# Designing a nanobody against RadC

The target is the DNA repair protein RadC from Flavobacteriaceae, possibly a single domain of it.

Target sequence: MFYQNWDIDQLYLQESFKVMLLNNANRVKGIFEVSKGGITGTLVDVRIIFGVALKSMTTAMILAHNHPSGTLKPSMPDRTLTVKIQKAAEFLDIKLLDHLIISPYSEYFSFADEGIL

Starting nanobody, numbered sequentially along the chain: QVQLVESGGGLVQAGGSLRLSCAASESLSSILFMGWFRQAPGPEREFVATIYIRGGTAYYRNSVKGRFTISRDNAKNTVYLQMNNMKPEDTAVYYCAALPLSDLFSPDDYPYWGQGTQVTVSS

In silico complex, binder last:
């Protein structure tokens, strides 16, 4: 399986949005699925993300979601959501390390690689 | 199946400097984190430094902050640990470790490890 926490068949079928939550120094990973998409795409509630992050003593996070089509370019909603999460994280002393868009074809886009994070 | 090869270990006087290298068998673009751990005589490997490859954000054990610097060279698929002002307590076998993108949600923080390189600091 290309991605261990991701069902490979689901990478082809539907969008989902996951957050990797990282504490300081010890790098304890928690994985939180925020949503699964329907016909119109993935719904993400920023309040739920930070509610979980604060209860988990999170100091850094990585966002990840998939595009079943294989398209890697972030949409305008993807960009807007990323900026919103980044700003909220800054106020809470949480570092947003990256937002990864993943294809079923073992390819990805990284906001950090492109300098937009 | 990332393979990691450390080099640059050896003997150094207290106060001296040494640079470790860790060459990865695949592009650093496919790796999220690379880091250094060390094991002195005793029960456990201890964290030294890690770098998030995509932003260059680095994290250090408190006892090495200001003395050690982790960096990467994407063209050479290599991560470095520059160790300055070395002390006898830095004597250990140093291991390189990696978390590839394909293992992003693995329960293991670092599923891949090198064989280690000995660093000895004489007083």
């Amino acid at each position: 399986m290309f991605y261990q926490n991701w069902d490979i068949d689901q990478l082809y079928l539907q969008e989902s949005f996951k957050v990797m939550l990282l504490n300081n120094a010890n790098r304890v990973k928690g994985i939180f699925e925020v949503s699964k998409g329907g016909i119109t795409g993935t719904l993400v509630d920023v309040r739920i993300i930070f509610g979980v992050a604060l209860k988990s003593m999170t100091t850094a996070m990585i966002l990840a979601h998939n595009h079943p089509s294989g398209t890697l370019k972030p949409s305008m909603p993807d960009r807007t959501l990323t900026v919103k999460i980044q700003k909220a994280a800054e106020f809470l002393d949480i570092k947003l390390l990256d937002h990864l868009i993943i294809s079923p074809y073992s390819e990805y886009f990284s906001f950090a690689d492109e300098g937009i994070l | 199946q990332v393979q990691l090869v450390e080099s640059g270990g050896g003997l150094v006087q207290a106060g001296g400097s040494l640079r470790l290298s860790c060459a990865a068998s695949e592009s650093l673009s496919s790796i999220l984190f690379m880091g250094w751990f060390r094991q002195a005589p005793g029960p456990e490997r201890e964290f030294v430094a890690t770098i998030y490859i995509r932003g260059g954000t680095a994290y250090y054990r408190n006892s090495v902050k200001g003395r050690f610097t982790i960096s990467r060279d994407n063209a050479k698929n290599t991560v470095y640990l520059q160790m300055n002002n070395m002390k006898p307590e830095d004597t250990a076998v140093y291991y390189c470790a990696a978390l590839p993108l394909s293992d992003l949600f693995s329960p293991d923080d670092y599923p891949y490890w090198g064989q280690g390189t000995q660093v000895t600091v004489s007083s």

All structures and outcomes here are computational predictions, untested by experiment.

## The central patch and neighboring loops

Problem: Binder Phe33 in CDR1 rests on target Ile62 and Leu97, while Ser102 in CDR3 grazes target residues 2–4. With the starting design as the reference, what does Phe33Glu + Ser102Val do?

Solution: It ranks far lower, and the model cannot place it reliably. Putting a charge against two greasy side chains is the likelier cause, though neither change is tested alone.

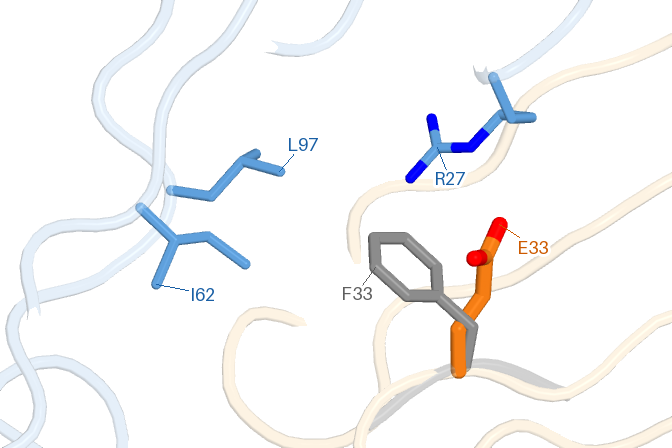
Phe33Glu on the reference pose near target Arg27, Ile62 and Leu97, with the old side chain gray, the new one orange and target residues blue. Here and below, any dashes link polar atoms that lie close in one sampled model; the text counts only contacts that most of the models share.

Problem: Binder Tyr52 in CDR2 touches target Ile62 and Leu97 and hydrogen-bonds to Asp98. Binder Asp108 in CDR3 makes a backbone hydrogen bond to target Lys29. How does Tyr52Arg + Asp108Tyr fare?

Solution: It is a much poorer predicted binder, with an uncertain pose. Arginine could pair with target Asp98, but probably cannot replace a ring on the hydrophobic patch.

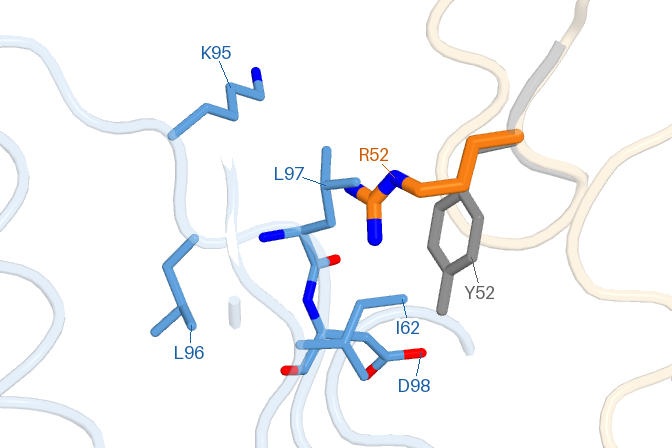
Tyr52Arg on the reference pose, beside target Ile62, Leu97 and Asp98.

Problem: Binder Gly55 in CDR2 has no consistent contact, and the backbone of Ser106 in CDR3 bonds to target Lys29. What follows from Gly55Ser + Ser106Thr?

Solution: The pair is expected to enhance affinity and becomes the reference. Ser55 only brushes target Ala112, and Thr106 target Asn5 and Ile31. Elsewhere, binder Phe33, Phe37 and Thr50 gain contacts with target residues 25–27, suggesting that the nanobody settles better against that loop.

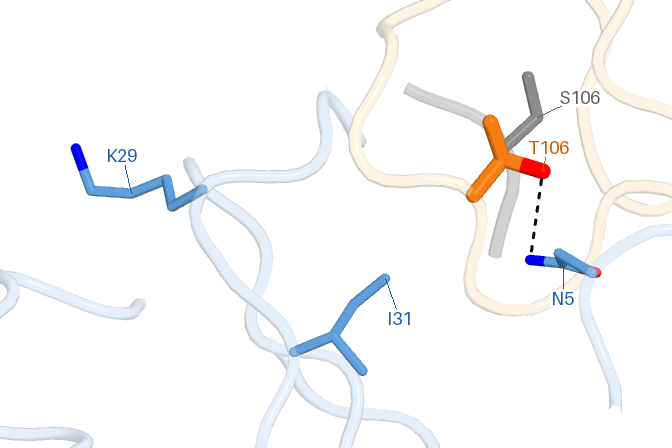
Ser106Thr with target Asn5, Lys29 and Ile31.

Problem: In CDR3, binder Asp109 forms a salt bridge with target Arg27, and Tyr110 hydrogen-bonds to the target's Asn26 backbone. Does Asp109Leu + Tyr110Arg help or hurt?

Solution: It is expected to hurt badly, and no dependable pose emerges. Trading a negative charge for a positive one near target Arg27 may turn attraction into repulsion.

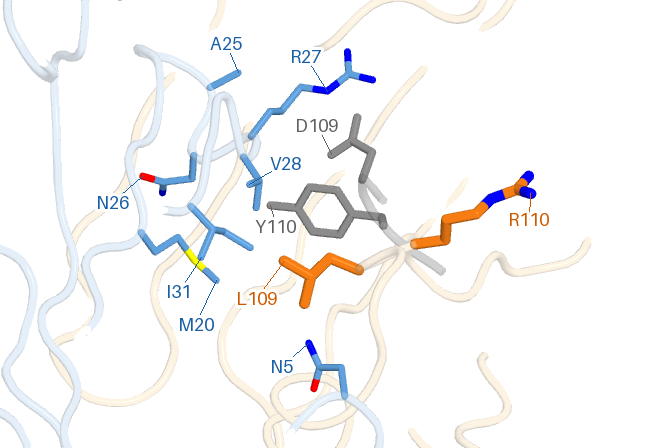
Asp109Leu + Tyr110Arg on the reference pose, near target Asn26, Arg27 and Val28.

## CDR3 and its partners

Problem: In CDR3, binder Leu99 barely reaches target Val28, and Pro107 has no regular partner. What is the effect of Leu99Lys + Pro107Glu?

Solution: This is a better predicted binder and the new reference. Lys99 lightly touches target Met20 and Val28, and Glu107 target Val28 and Ile31. Binder Leu32 gains target Ile62, Tyr110 shifts its bond to the target's Ala25 backbone, and Thr50 loses its bond there. Such modest contacts do not clearly explain the gain.

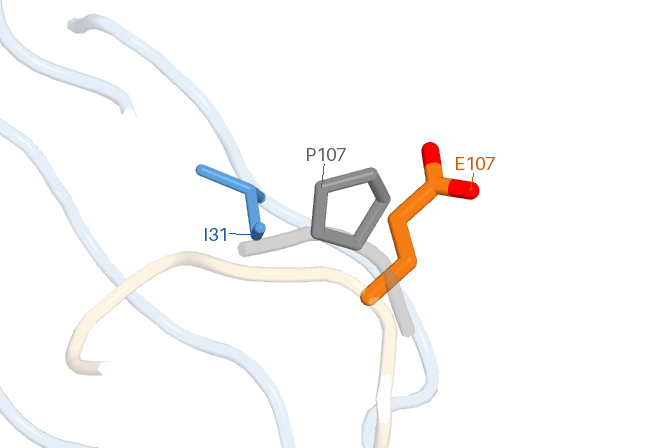
Pro107Glu beside target Ile31.

Problem: Binder Thr50 in CDR2 touches target Ala25 and hydrogen-bonds to Asn26. Binder Phe105 in CDR3 nestles among target Asn5, Trp6, Lys18, Val19, Met20, Ile31 and Ala64. Where does Thr50Val + Phe105Tyr rank?

Solution: It ranks far lower. Val50 keeps the packing but lacks the hydrogen-bonding hydroxyl. Tyr105 bonds to the target's Ala64 backbone but loses Asn5, Val19 and Met20, perhaps because its hydroxyl displaces the ring.

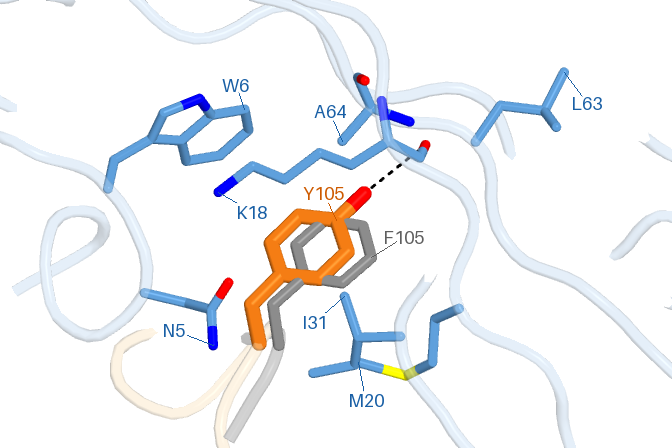
Phe105Tyr among target Asn5, Trp6, Lys18, Met20, Ile31 and Ala64.

Problem: Binder Phe33 now covers target Leu22, Asn26, Ile62 and Leu97. Binder Asp109 pairs with target Arg27 and bonds to the Val28 backbone. What about Phe33Gln + Asp109Glu?

Solution: The variant is far less likely to bind, by the model, and its placement is unresolved. Polar glutamine probably suits the greasy patch poorly, while glutamate keeps the charge but may be too long.

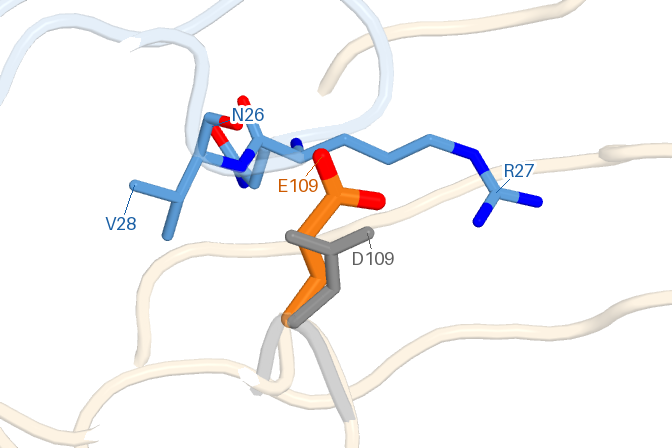
Asp109Glu on the reference pose, with target Asn26, Arg27 and Val28.

Problem: In CDR3, binder Ser102 touches target Met1, and Leu104 lies against target Leu100. How does Ser102Lys + Leu104Trp compare?

Solution: It ranks lower. Lys102 meets target Phe2, and Trp104 spreads over target Met20, Ile62, Ala64 and Leu100. The contacts leave the decline unexplained, but touching more of the target evidently does not ensure a better prediction.

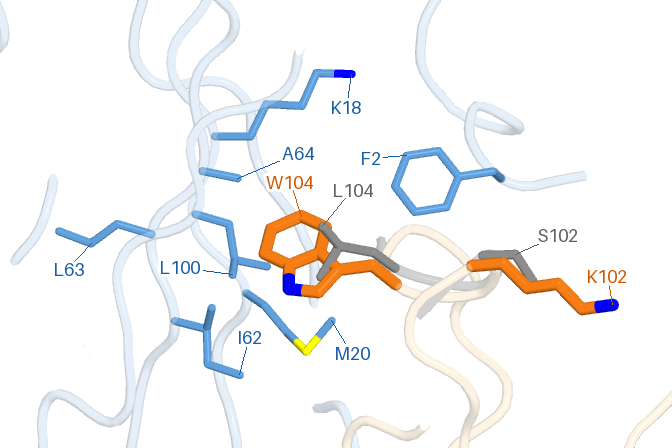
Ser102Lys + Leu104Trp near target Phe2, Met20, Ile62, Ala64 and Leu100.

## CDR2 and the surrounding surface

Problem: Binder Arg54 in CDR2 hydrogen-bonds to target Tyr108 and forms a salt bridge with Asp113. Binder Leu101 in CDR3 also leans on that tyrosine. What does Arg54Tyr + Leu101Val bring?

Solution: It is expected to reduce affinity. Tyr54 keeps the hydrogen bond and adds target Ser110, without the salt bridge, and Val101 adds target Phe2. Binder Leu32 loses target Ile62 and Ser102 loses target Met1, so the cost may be indirect.

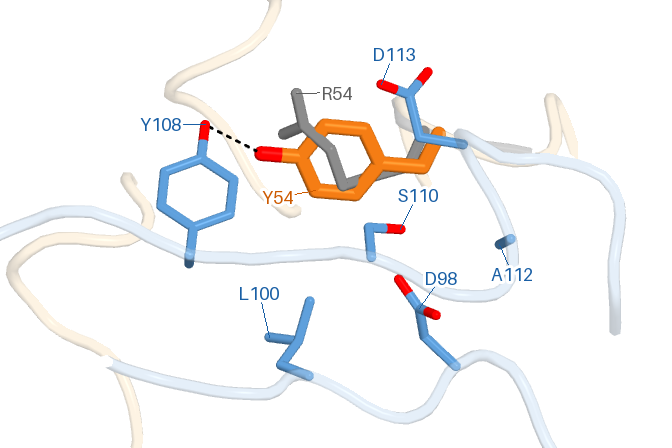
Arg54Tyr with target Tyr108, Ser110 and Asp113.

Problem: Binder Tyr52 spans target Ile62, Leu97 and Asp98, while Tyr59, also in CDR2, touches target Asn24 and Lys95. How is Tyr52Phe + Tyr59His judged?

Solution: It is a much poorer predicted binder. His59 keeps both partners, but Phe52 retains only target Leu97, and binder Thr57 loses that leucine. Although binder Arg54 picks up target Asp98, the missing tyrosine hydroxyl probably matters for seating the loop.

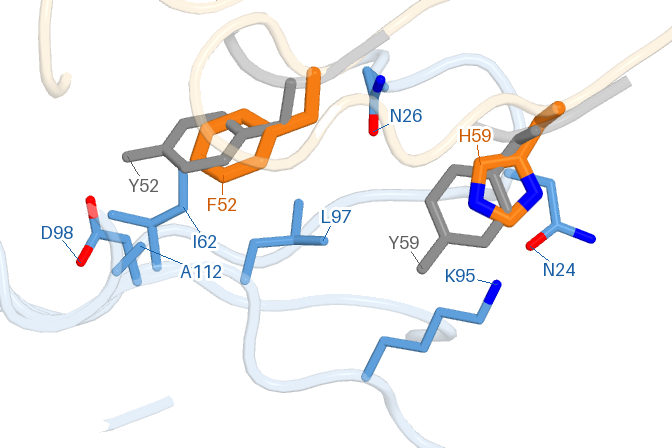
Tyr52Phe + Tyr59His near target Asn24, Ile62, Lys95, Leu97 and Asp98.

Problem: Binder Phe33 covers the patch around target Leu22 and Leu97, and Thr50 sits against target Ala25 and Asn26. What happens with Phe33Val + Thr50Arg?

Solution: The design ranks far lower and has no trustworthy pose. Valine is hydrophobic but may be too short to span the patch, and arginine may crowd the target loop.

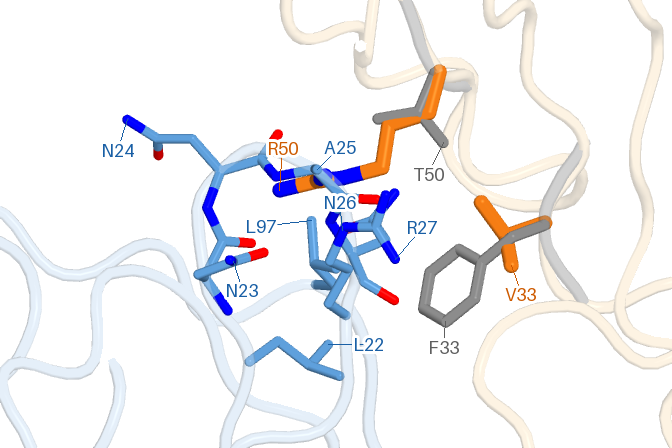
Phe33Val + Thr50Arg on the reference pose, near target Leu22, Ala25, Asn26 and Leu97.

Problem: Binder Tyr52 holds its hydrogen bond to target Asp98, while Asp108 now only skims target Val28. What is predicted for Tyr52Leu + Asp108Gly?

Solution: The pair is expected to reduce affinity sharply. Gly108 gains a backbone bond to target Val28, but Leu52 touches only target Leu97, which binder Phe33 and Thr57 both lose. All three replacements of Tyr52 are consistent with a need for both ring and hydroxyl.

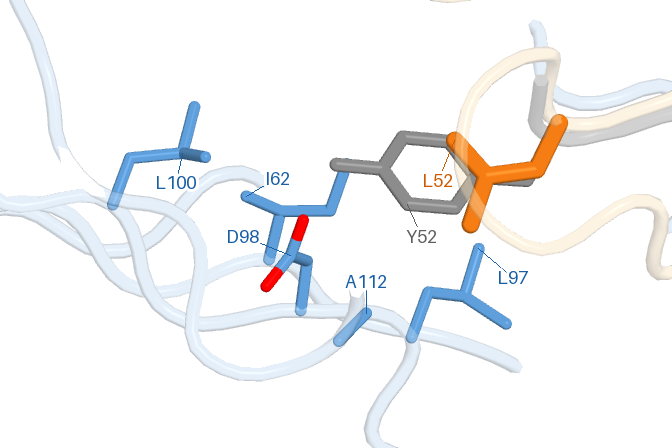
Tyr52Leu with target Ile62, Leu97 and Asp98.

## The pocket and the Tyr108 edge

Problem: Binder Leu32 in CDR1 touches target Ile62, and Phe105 fills the pocket around target Trp6, Met20 and Ile31. How does Leu32Phe + Phe105Arg perform?

Solution: It is less likely to bind, by the model. Phe32 adds target Leu100, but Arg105 leaves the pocket and barely meets target Val28. Binder Asp109 also loses its packing on target Arg27. The largely nonpolar pocket probably disfavors a charge.

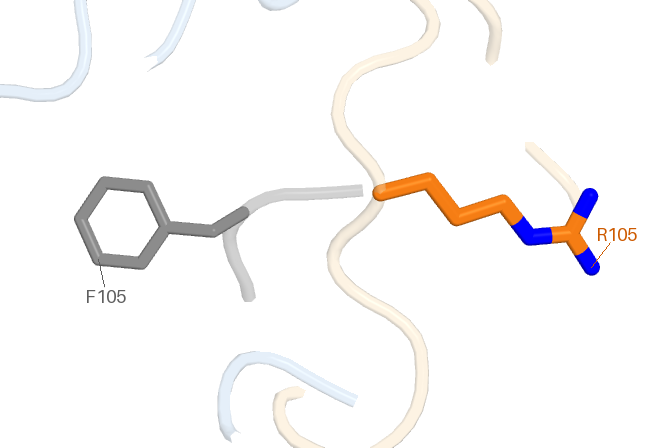
Phe105Arg, with the earlier binder laid onto the new pose and no target residue near enough to draw.

Problem: Binder Thr50 bonds to target Asn26, and Arg54 to target Tyr108 and Asp113. Where does Thr50Gln + Arg54Lys land?

Solution: It ranks lower. Lys54 preserves both interactions and adds target Leu100 and Ser110. Gln50 loses the hydrogen bond and its contact with target Ala25, and binder Tyr110 also loses its Ala25 bond, making position 50 the likelier cause.

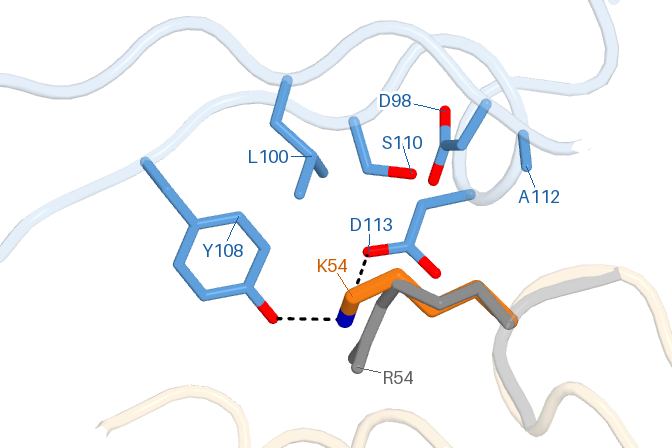
Arg54Lys with target Leu100, Tyr108, Ser110 and Asp113.

Problem: Binder Arg54 engages target Tyr108 and Asp113, and binder Asp108 lies lightly against target Val28. What results from Arg54Leu + Asp108Ser?

Solution: The variant is a better predicted binder and becomes the reference. Leu54 simply packs against target Tyr108, and Ser108 still grazes target Val28. The salt bridge thus appears dispensable. A compact nonpolar contact may suit the tyrosine ring, though either change could supply the gain.

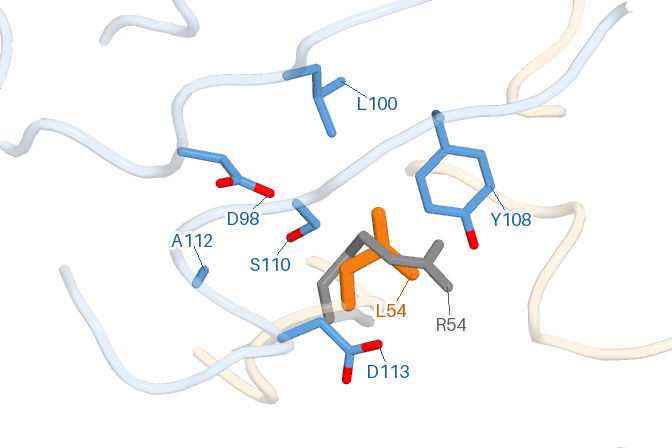
Arg54Leu near target Leu100, Tyr108 and Asp113.

Problem: Binder Leu54 rests on target Tyr108, and Phe105 occupies its pocket, reaching target Val19 and Ala64. What does Leu54Ser + Phe105Leu do?

Solution: It is expected to hurt greatly. Ser54 trades its packing for a hydrogen bond to target Asp113, and Leu105 no longer reaches target Val19 or Ala64. Binder Phe33 also loses target Leu22, Ile62 and Leu97, suggesting that the smaller side chains loosen the wider interface.

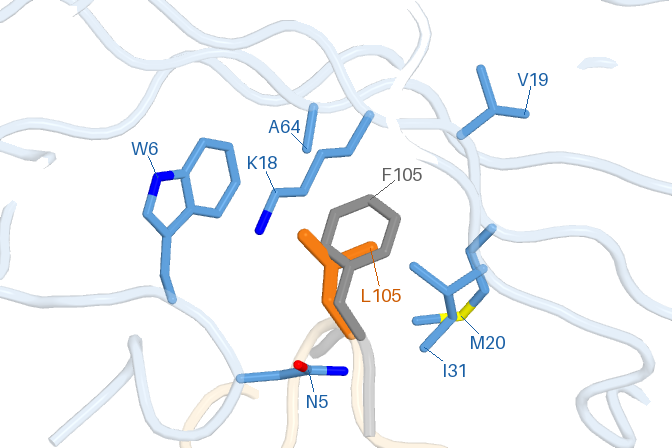
Phe105Leu among target Trp6, Lys18, Val19, Met20, Ile31 and Ala64.

## Contacts flanking the center

Problem: Binder Leu32 touches target Ile62, while Asp103 in CDR3 just brushes target Gln4. How does Leu32Ile + Asp103Val compare?

Solution: It ranks far lower. Neither new residue holds a contact, binder Leu104 loses target Tyr3 and Leu100, and Phe105 loses its backbone bond to target Asn5. Both new side chains branch near the backbone, which may reshape their loops.

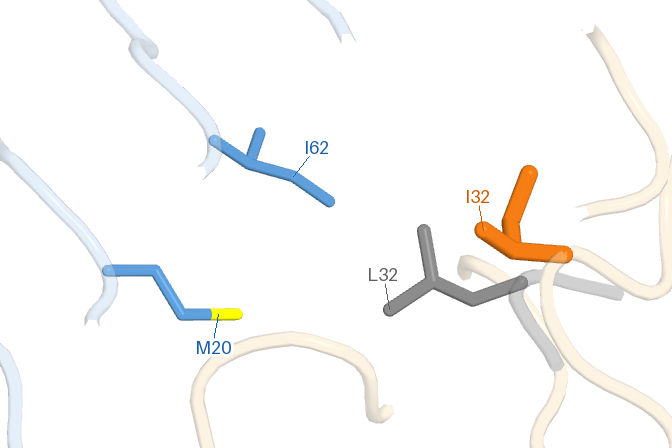
Leu32Ile near target Met20 and Ile62.

Problem: Binder Asp109 lies against target Arg27 and bonds to the Val28 backbone, and Tyr110 bonds to the target's Ala25 backbone. What follows from Asp109Tyr + Tyr110Lys?

Solution: The variant is far less likely to bind, by the model, which finds no convincing pose. These replacements probably break both backbone bonds and make the area facing target Arg27 more positive.

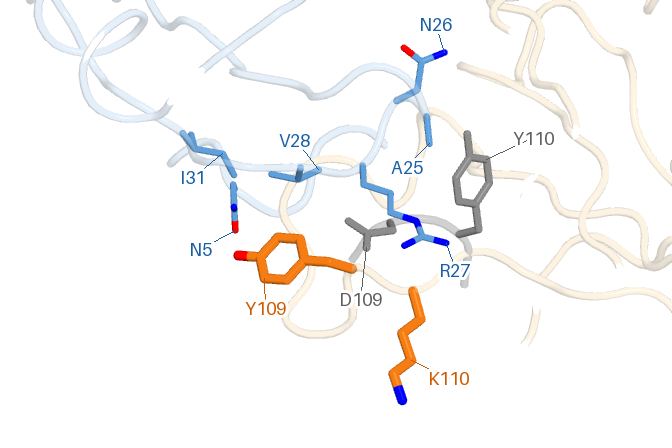
Asp109Tyr + Tyr110Lys on the reference pose, near target Ala25, Arg27 and Val28.

## What RadC wants from a binder

The best design carries Arg54Leu + Gly55Ser + Leu99Lys + Ser106Thr + Pro107Glu + Asp108Ser. It ranks far above the start, with a confidently predicted interface.

Final sequence: QVQLVESGGGLVQAGGSLRLSCAASESLSSILFMGWFRQAPGPEREFVATIYILSGTAYYRNSVKGRFTISRDNAKNTVYLQMNNMKPEDTAVYYCAAKPLSDLFTESDYPYWGQGTQVTVSS

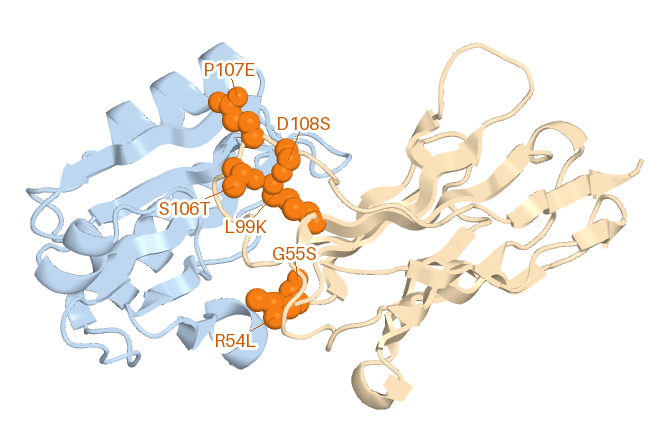
The final complex, with the target pale blue, the binder pale orange and side chains that differ from the start as orange spheres.

Because changes come in pairs, preferences at single positions remain inferences. The predictions favor three aromatic anchors on the binder: Phe33 across target Met20, Leu22, Ile62 and Leu97; Tyr52 on the same patch, bonding to target Asp98; and Phe105 in the pocket lined by target Trp6, Met20, Ile31 and Ala64.

Around these, they favor short polar groups, binder Thr50 and Asp109, plus the hydroxyl-bearing Tyr110, facing target residues 25–28. Leucines suit binder position 32 against target Ile62, positions 54 and 101 against target Tyr108, and position 104 against target Tyr3 and Leu100.

The predictions disfavor charging or shrinking the anchors, swapping their phenylalanine and tyrosine at 105 or 52, enlarging position 50, and placing positive charge near target Arg27. The gains come from changes around the anchors that leave all three in place.